# Design review: a minibinder for a Micrococcaceae GNAT family protein

The target is a GNAT family protein from Micrococcaceae, possibly a single domain of it. Its site combines an exposed β-strand, the loops at either end and neighbouring helices.

Target sequence: MEVLHAATRHVFTSMQQVDRFEGQTREDNIAMRRTFLKCGWVKEAHYREGWPVEGGEPLASVAYAILRRDWETGRTTTFVWEDLVL

Starting binder, 94 residues: ERIRVFIDDDGNIVRVRVFDDDKVKFEFEPLPDEDDDDPNVSYARLILFDKDGNPTFYRIRYDGERLEIDRDDFEDDFDDAVLEVLRYFLRRYR

Structure prediction before any mutation:
């Protein structure tokens, strides 16, 4: 059983006040990004230059989250990536 | 409440942040590479924020059974919710 799946279960069963479990990783950490998705987490943010790199240019940080409501029901609440047009 | 973890390229948690509403309630970062002979021991820096956002810093040592906070063996001064998060995420579970 994957470590992230076990952590998600622990948070939602043992910490009943928590309604969002969030994770961030560096944009090039493809393995971690796939693990988030496999566990039912949804990408919610891309922070340009949000992850410092020792001895180099910062990379983007990408954020994923899973909602308690979705974990309990087996659903995936999603959204459309768009912004206002000015 | 929300819990946010930050995960590095090796899959290690490098920071955990807990929010109450829109404010950071507390956060901690595991400290790398303490010279300790016990492989089950984890170290961390804990930051608690008061209602005005003022930080207080604590040094944490966790051996899998007991949390030492600023070299104190007693955990009674901390909220149980803080202790539960610390014990779970400082555990060597990977």
């Amino acid at each position: 059983m994957e470590v992230l799946h076990a952590a998600t279960r622990h948070v939602f069963t043992s910490m009943q006040q928590v309604d969002r479990f969030e994770g961030q990783t560096r944009e090039d950490n493809i393995a971690m990004r796939r693990t988030f998705l496999k566990c039912g987490w949804v990408k919610e943010a891309h922070y340009r230059e949000g992850w410092p790199v020792e001895g180099g240019e910062p990379l983007a940080s990408v954020a994923y989250a899973i909602l308690r409501r979705d974990w309990e029901t087996g659903r995936t609440t999603t959204f459309v990536w768009e912004d206002l047009v000015l | 409440e929300r819990i946010r973890v930050f995960i590095d390229d090796d899959g290690n948690i490098v920071r955990v942040r807990v929010f109450d509403d829109d404010k950071v309630k507390f956060e901690f970062e595991p400290l790398p590479d303490e010279d300790d002979d016990d492989p089950n021991v984890s170290y961390a820096r804990l930051i608690l924020f008061d209602k005005d956002g003022n930080p207080t810093f604590y040094r944490i040592r966790y051996d899998g059974e007991r949390l030492e906070i600023d070299r104190d063996d007693f955990e009674d001064d901390f909220d149980d919710a803080v202790l539960e998060v610390l014990r779970y995420f400082l555990r060597r579970y990977r």

Binder residues 1–7 form a strand that pairs with the target's backbone from Q17 to T25. The following loop meets target R26, D28 and N29, while the binder's helix lies against target A7, H10, M15 and F21. Every structure and binding outcome here comes from computation, with no experimental measurement behind it. Each trial is compared with the current lead, and substitutions always refer to the binder.

## The paired strand and its adjoining loop

Trial 1 combines I3Y, I7Y, D8L and E84S, and is predicted to diminish binding sharply. The variant cannot be placed reliably, so its contacts are unknown. In the starting design, binder I3 sits among target V11, V18 and F21, and binder I7 against target M32. Tyrosines may overcrowd these spots, though no substitution is tested alone.

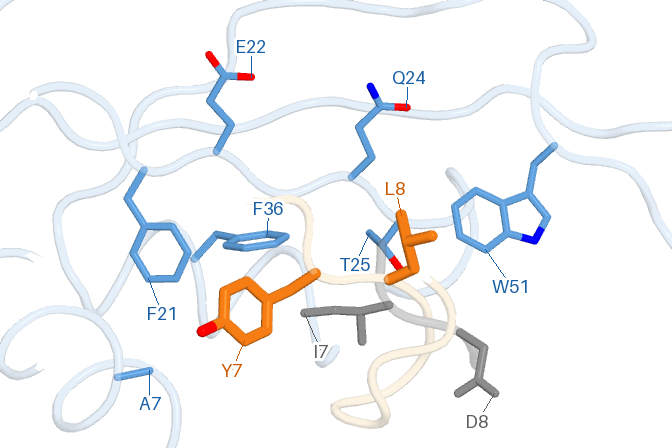
I7Y and D8L, laid onto the earlier design's pose near target F21, Q24, T25 and F36, with old side chains gray, new ones orange and target residues blue. Each close-up shows one of several predicted models, with close polar atoms joined by dashes; the text counts only contacts that most of the models share.

Trial 2 makes E1L, F6L, D9N and Y88W, with a negative predicted effect. Both leucines keep their predecessors' contacts, and W88 additionally reaches target A6. Binder N9 exchanges a salt bridge with target R26 for a hydrogen bond to D28. Binder V5 loses touch with target F21, which may matter, but the cause is unresolved.

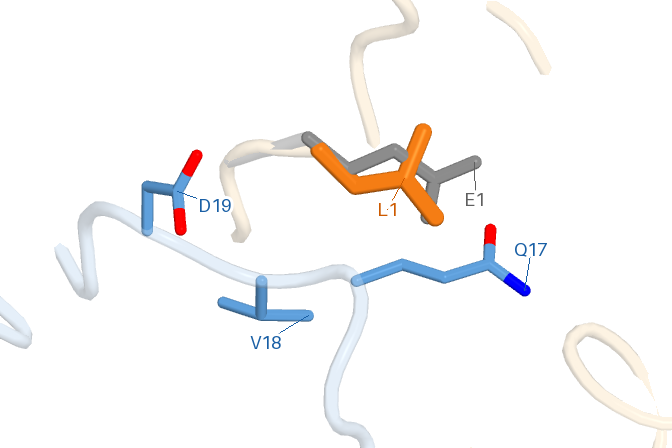
E1L beside target Q17, V18 and D19.

In trial 3, D9Q alone is predicted to boost binding. The loop aspartate pairs with target R26 but also lies near the negatively charged D28. Glutamine gives up the salt bridge, rests against target R26 and N29, and hydrogen-bonds to D28. Relief of repulsion plausibly outweighs the lost ion pair. Asparagine makes the same contacts, suggesting that trial 2's decline arises elsewhere. This variant becomes the current lead.

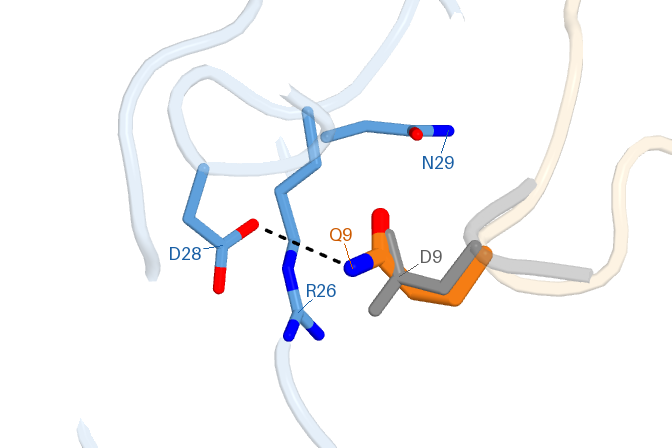
D9Q among target R26, D28 and N29.

## Where the strand and helix meet the target

Trial 4 pairs V5L with A81F, and the predicted effect is positive. Binder L5 keeps valine's contact with target F21 and its backbone bonds to E22 and Q24. On the helix, A81 only grazes target Q17, whereas F81 lies against M15, Q17 and V18. Covering this largely hydrophobic patch is a likely explanation, although leucine may contribute. Both substitutions carry forward.

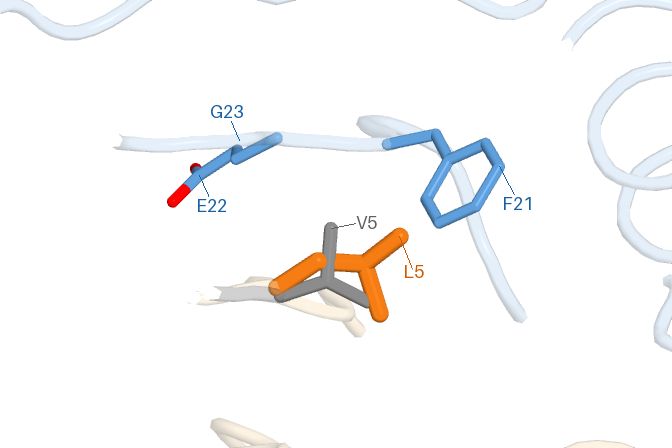
V5L beside target F21, E22 and G23.

R2K and Y88R, in trial 5, are predicted to diminish binding. Lysine retains the salt bridge to target E22 but loses arginine's close packing there. Binder R88 still meets target A7 and H10, where a flexible, charged chain may fit less well than an aromatic ring.

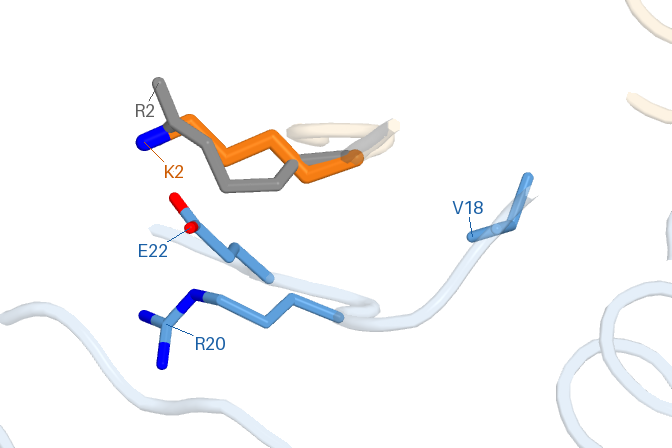
R2K near target V18, R20 and E22.

For trial 6, R4I with L5F, the predicted effect is negative. Binder F5 extends beyond target F21 to L4, E22, G23, F36 and W41, but I4 cannot form arginine's salt bridge to E22. Binder R2 also loses packing against target E22, and binder F89 against target V11. The missing charge or crowding by the ring could be responsible; broader contact does not guarantee a better fit.

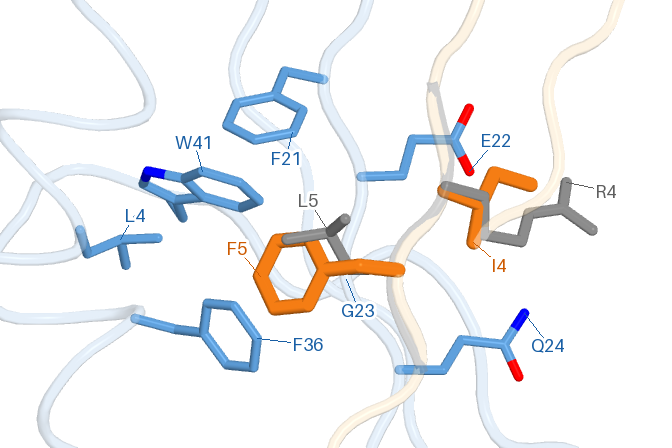
L5F and R4I near target L4, F21, E22, F36 and W41.

## The ends of the binder and the strand's side chains

Trial 7 introduces E1M, P30I, E75G and Y93F, which together are predicted to boost binding. Binder M1 preserves the backbone bonds to target Q17 and D19 and recovers contact with V18. Y93 has no stable contact in the current lead, while F93 settles against target V3, L4 and A7, a nonpolar surface that plausibly suits a ring without a hydroxyl. Binder positions 30 and 75 make no lasting target contact before or after. Credit cannot be divided, and all four substitutions enter the current lead.

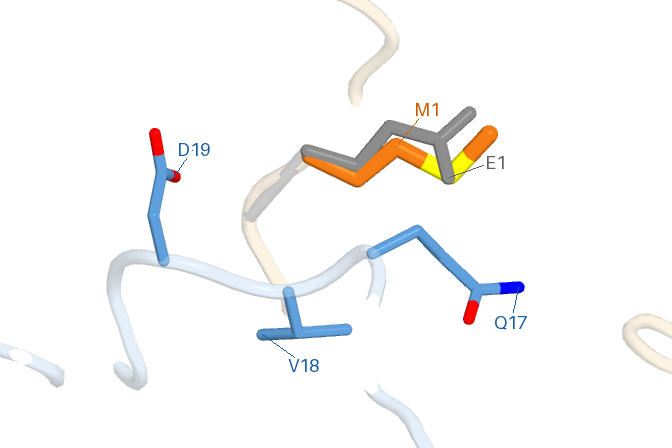
E1M next to target Q17, V18 and D19.

M1L, F6W, I7M and Q9G make up trial 8 and are predicted to diminish binding. The three strand substitutions keep the same partners. Binder G9, lacking a side chain, loses contact with target R26 and the hydrogen bond to D28, and merely brushes N29. That is the clearest candidate for the decline.

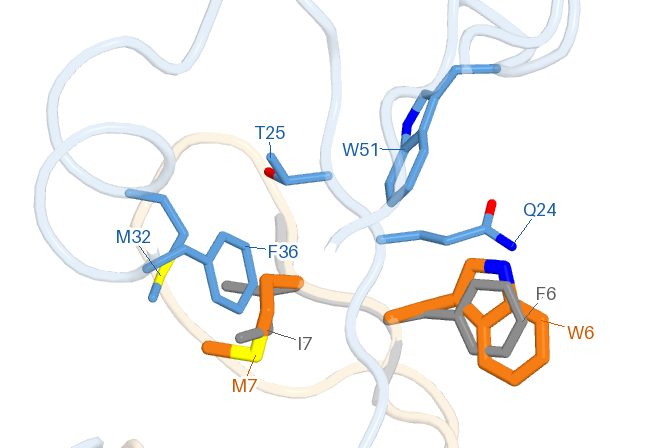
I7M and F6W near target Q24, M32, F36 and W51.

Trial 9 tests M1L, I7L, Q9D and E84D; the predicted effect is negative. Binder L1 keeps its contacts and L7 adds target F36, but the shorter D84 scarcely reaches target M15. Binder D9 restores both the salt bridge to target R26 and the like-charge encounter with D28, a trade that trial 3 suggests is unfavorable.

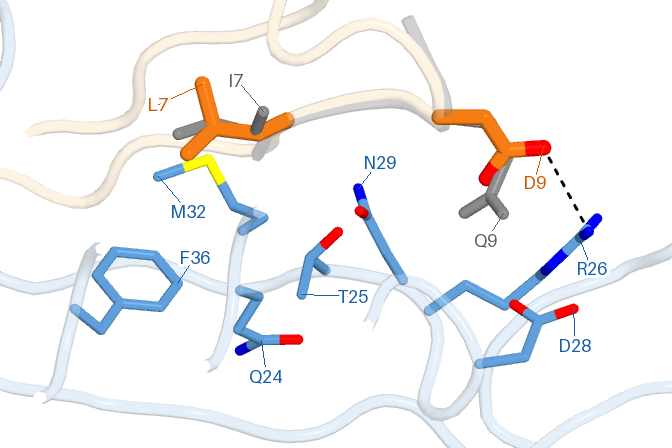
I7L and Q9D near target R26, D28, M32 and F36.

With L5I, I7V, Y88L and F93I, trial 10 leaves predicted binding essentially unchanged. The strand keeps its contacts, consistent with tolerance for branched aliphatic residues at binder positions 5 and 7. Binder L88 exchanges target A7 for M15, I93 loses its steady contacts, and F89 leaves target V11. The contacts do not explain why these losses cost so little. The current lead stays.

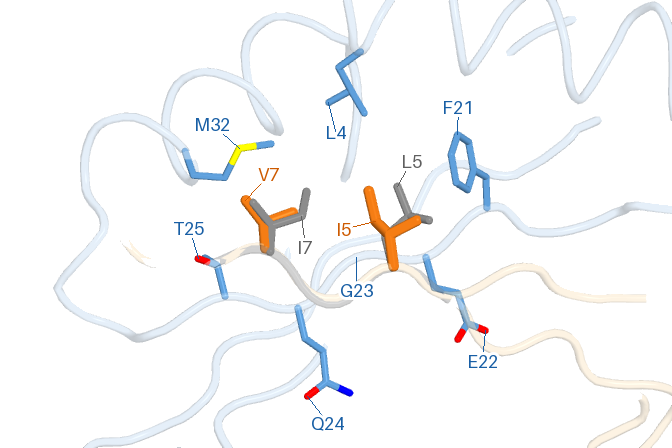
I7V and L5I near target F21, Q24 and M32.

Trial 11 brings F6H, Q9L, E84H and V85I, and is predicted to diminish binding. Binder L9 touches target R26 and N29 but cannot hydrogen-bond to D28, and H6 keeps target W51 while losing Q24. Binder H84 gains a hydrogen bond to target H10, and I85 stays against M15. Among smaller shifts elsewhere, the lost bond to D28 is a plausible cost.

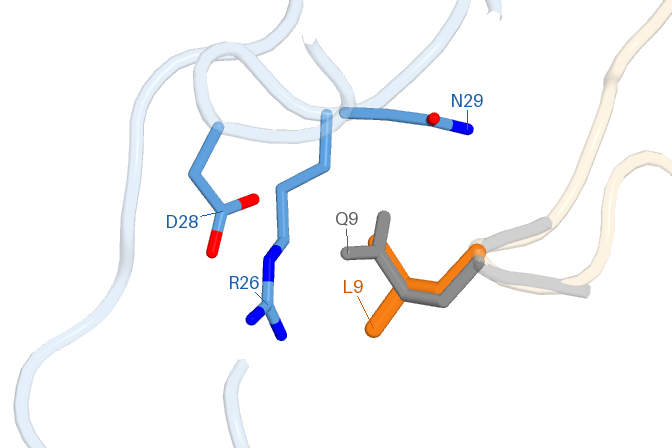
Q9L among target R26, D28 and N29.

## Along the strand and its flanking contacts

The predicted effect of trial 12, comprising R4Q, L5Q, I7M and D8G, is strongly negative. Backbone bonds survive at binder positions 5, 7 and 8. However, Q4 replaces the salt bridge to target E22 with a hydrogen bond, and Q5 puts a polar amide against target F21. Binder Q9 also loses its bond to target D28. Weaker charge pairing and a poorly matched amide may both contribute.

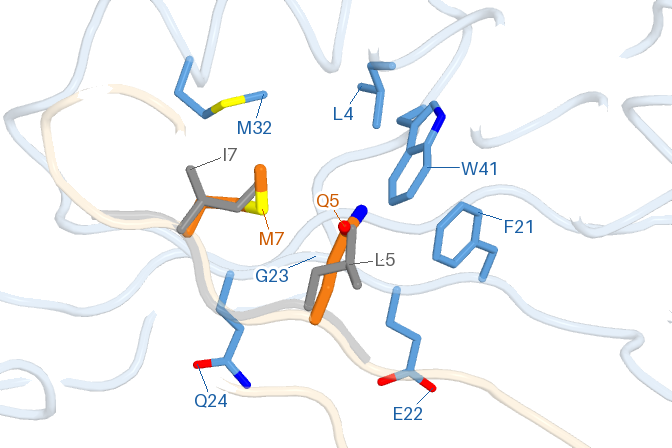
I7M and L5Q near target F21, Q24 and M32.

Trial 13 joins M1S with I3F and is predicted to diminish binding substantially. Serine keeps methionine's partners, though with less nonpolar surface. Binder F3 adds target M15 to V11, V18 and F21, while binder F93 slips away from target L4 and A7. As with tyrosine in trial 1, a ring at position 3 may be too bulky, but serine's share is unknown.

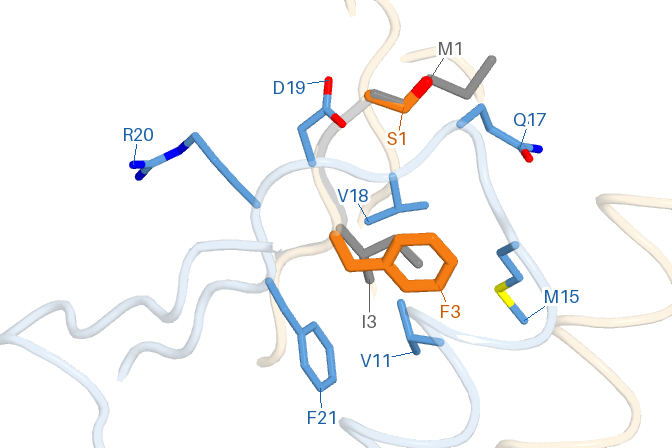
I3F and M1S near target V11, M15, V18 and F21.

In trial 14, M1Y, R2Q, I7S and F93Y have a large negative predicted effect. Binder Y1 holds its contacts, Q2 trades the salt bridge to target E22 for a hydrogen bond to R20, and Y93 disengages. Binder S7 loses target M32 and the backbone bonds to Q24 and T25. Its neighbours F6 and D8 let go too, suggesting that this end of the strand peels away without a hydrophobic anchor.

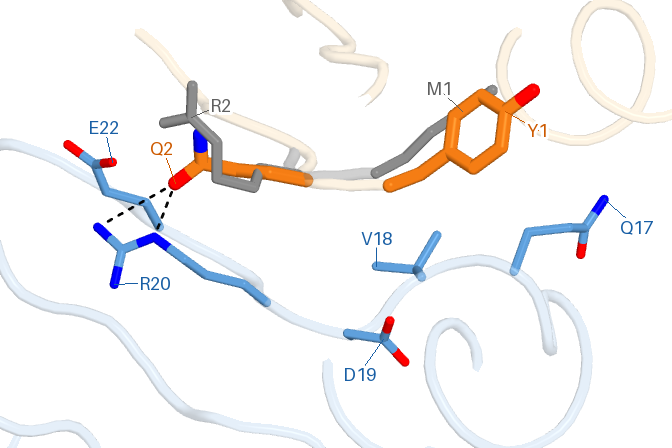
M1Y and R2Q near target V18, R20 and E22.

Trial 15 applies M1L, Q9D, F81E and Y88E, and is predicted to diminish binding markedly. Binder L1 keeps its partners, but D9 again approaches target D28, and E81 abandons target M15 and V18. Binder E88 hydrogen-bonds to target H10 and touches M15 while leaving A7; F93 loses target L4 and A7. Acids appear to be poor replacements for rings on this largely nonpolar surface.

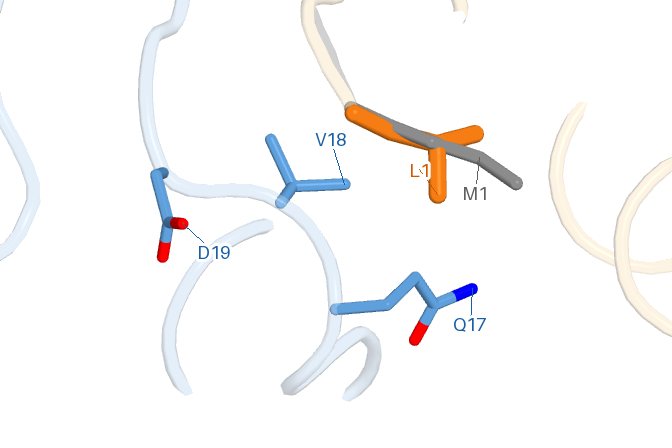
M1L beside target Q17, V18 and D19.

F6V, alone in trial 16, has a neutral predicted effect. Valine retains target W51 and gives up Q24, so binder position 6 apparently does not require an aromatic ring. The substitution is not carried forward.

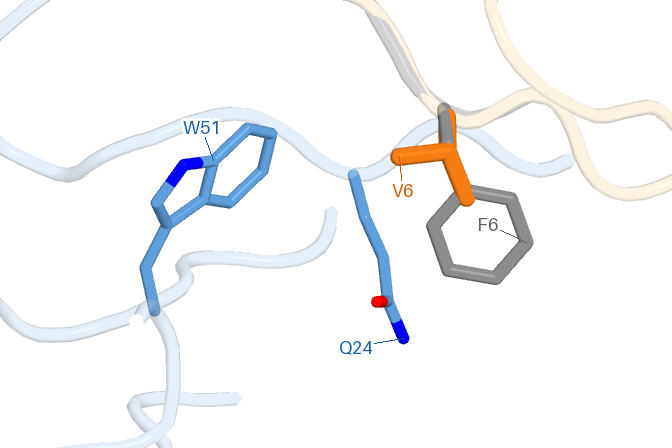
F6V near target Q24 and W51.

Trial 17 makes only L5R, and the predicted effect is strongly negative. Arginine keeps the backbone bonds and contact with target F21, yet gains no salt bridge. Binder M1, I3 and F93 lose target V18, V11 and V3, respectively. An unpaired charge in this hydrophobic setting probably costs hydration and disturbs nearby packing, consistent with glutamine's presence in trial 12.

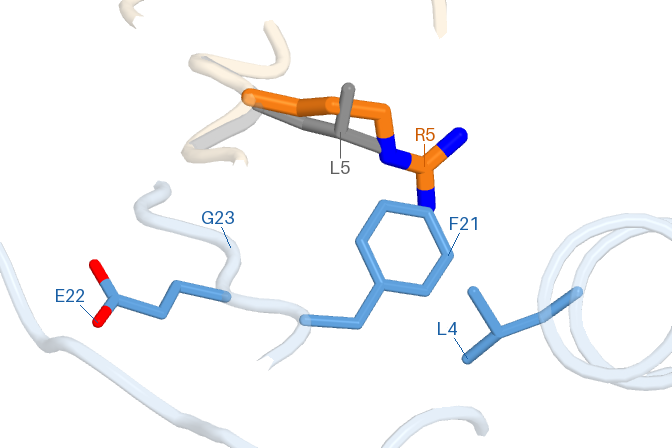
L5R near target L4, F21, E22 and G23.

Trial 18 combines R2D, D8E, Q9R and E84H, and is predicted to diminish binding severely. No dependable bound arrangement emerges. Judging from the current lead, binder D2 would face the acidic target E22 and binder R9 the basic target R26. Repulsion is possible, but each also has an opposite charge nearby, so the explanation is tentative.

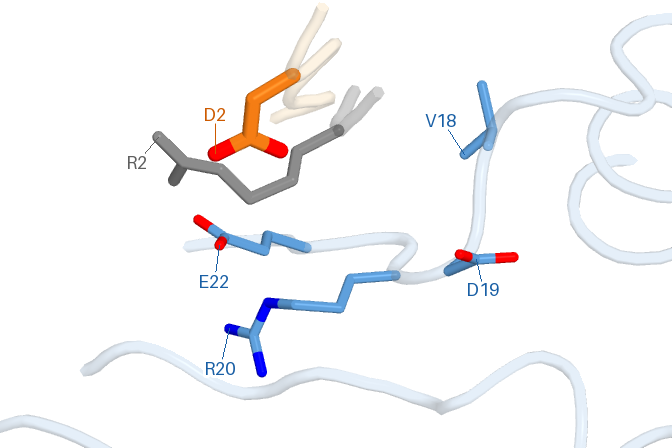
R2D near target D19, R20 and E22.

## The interface as a whole

The best design is the lead from trial 7, carrying E1M, V5L, D9Q, P30I, E75G, A81F and Y93F. Its modelled interface is confident, and its predicted binding is far better than the starting design's.

Final sequence: MRIRLFIDQDGNIVRVRVFDDDKVKFEFEILPDEDDDDPNVSYARLILFDKDGNPTFYRIRYDGERLEIDRDDFGDDFDDFVLEVLRYFLRRFR

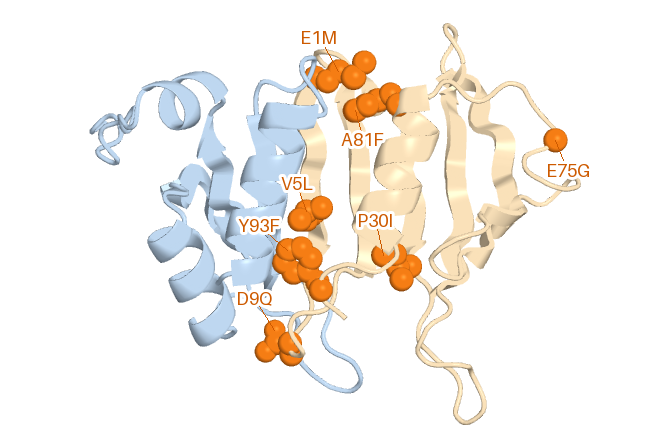
The final complex, with the target pale blue, the binder pale orange and side chains that differ from the start as orange spheres.

The predictions favor a binder strand paired along target Q17–T25, with aliphatic side chains facing the hydrophobic surface: isoleucine at binder position 3, leucine or a similar residue at 5, and isoleucine or perhaps valine at 7. They favor keeping binder R2 and R4 beside target E22, and a neutral, hydrogen-bonding glutamine at 9 beside target R26 and D28. Position 6 tolerates a smaller hydrophobic residue.

Around the strand, the favored design covers target M15 and V18 with binder F81, supported by M1 at V18, and places binder Y88 and F89 against target A7, H10, V11 and F21. Binder F93 covers target V3, L4 and A7, although it may be dispensable.

The clearest things to avoid are arginine at binder position 5 and aspartate at 9. Combined substitutions also argue, less directly, against rings at 3, glutamine at 5, serine at 7, acids at 81 and 88, and giving up the salt bridges to target E22.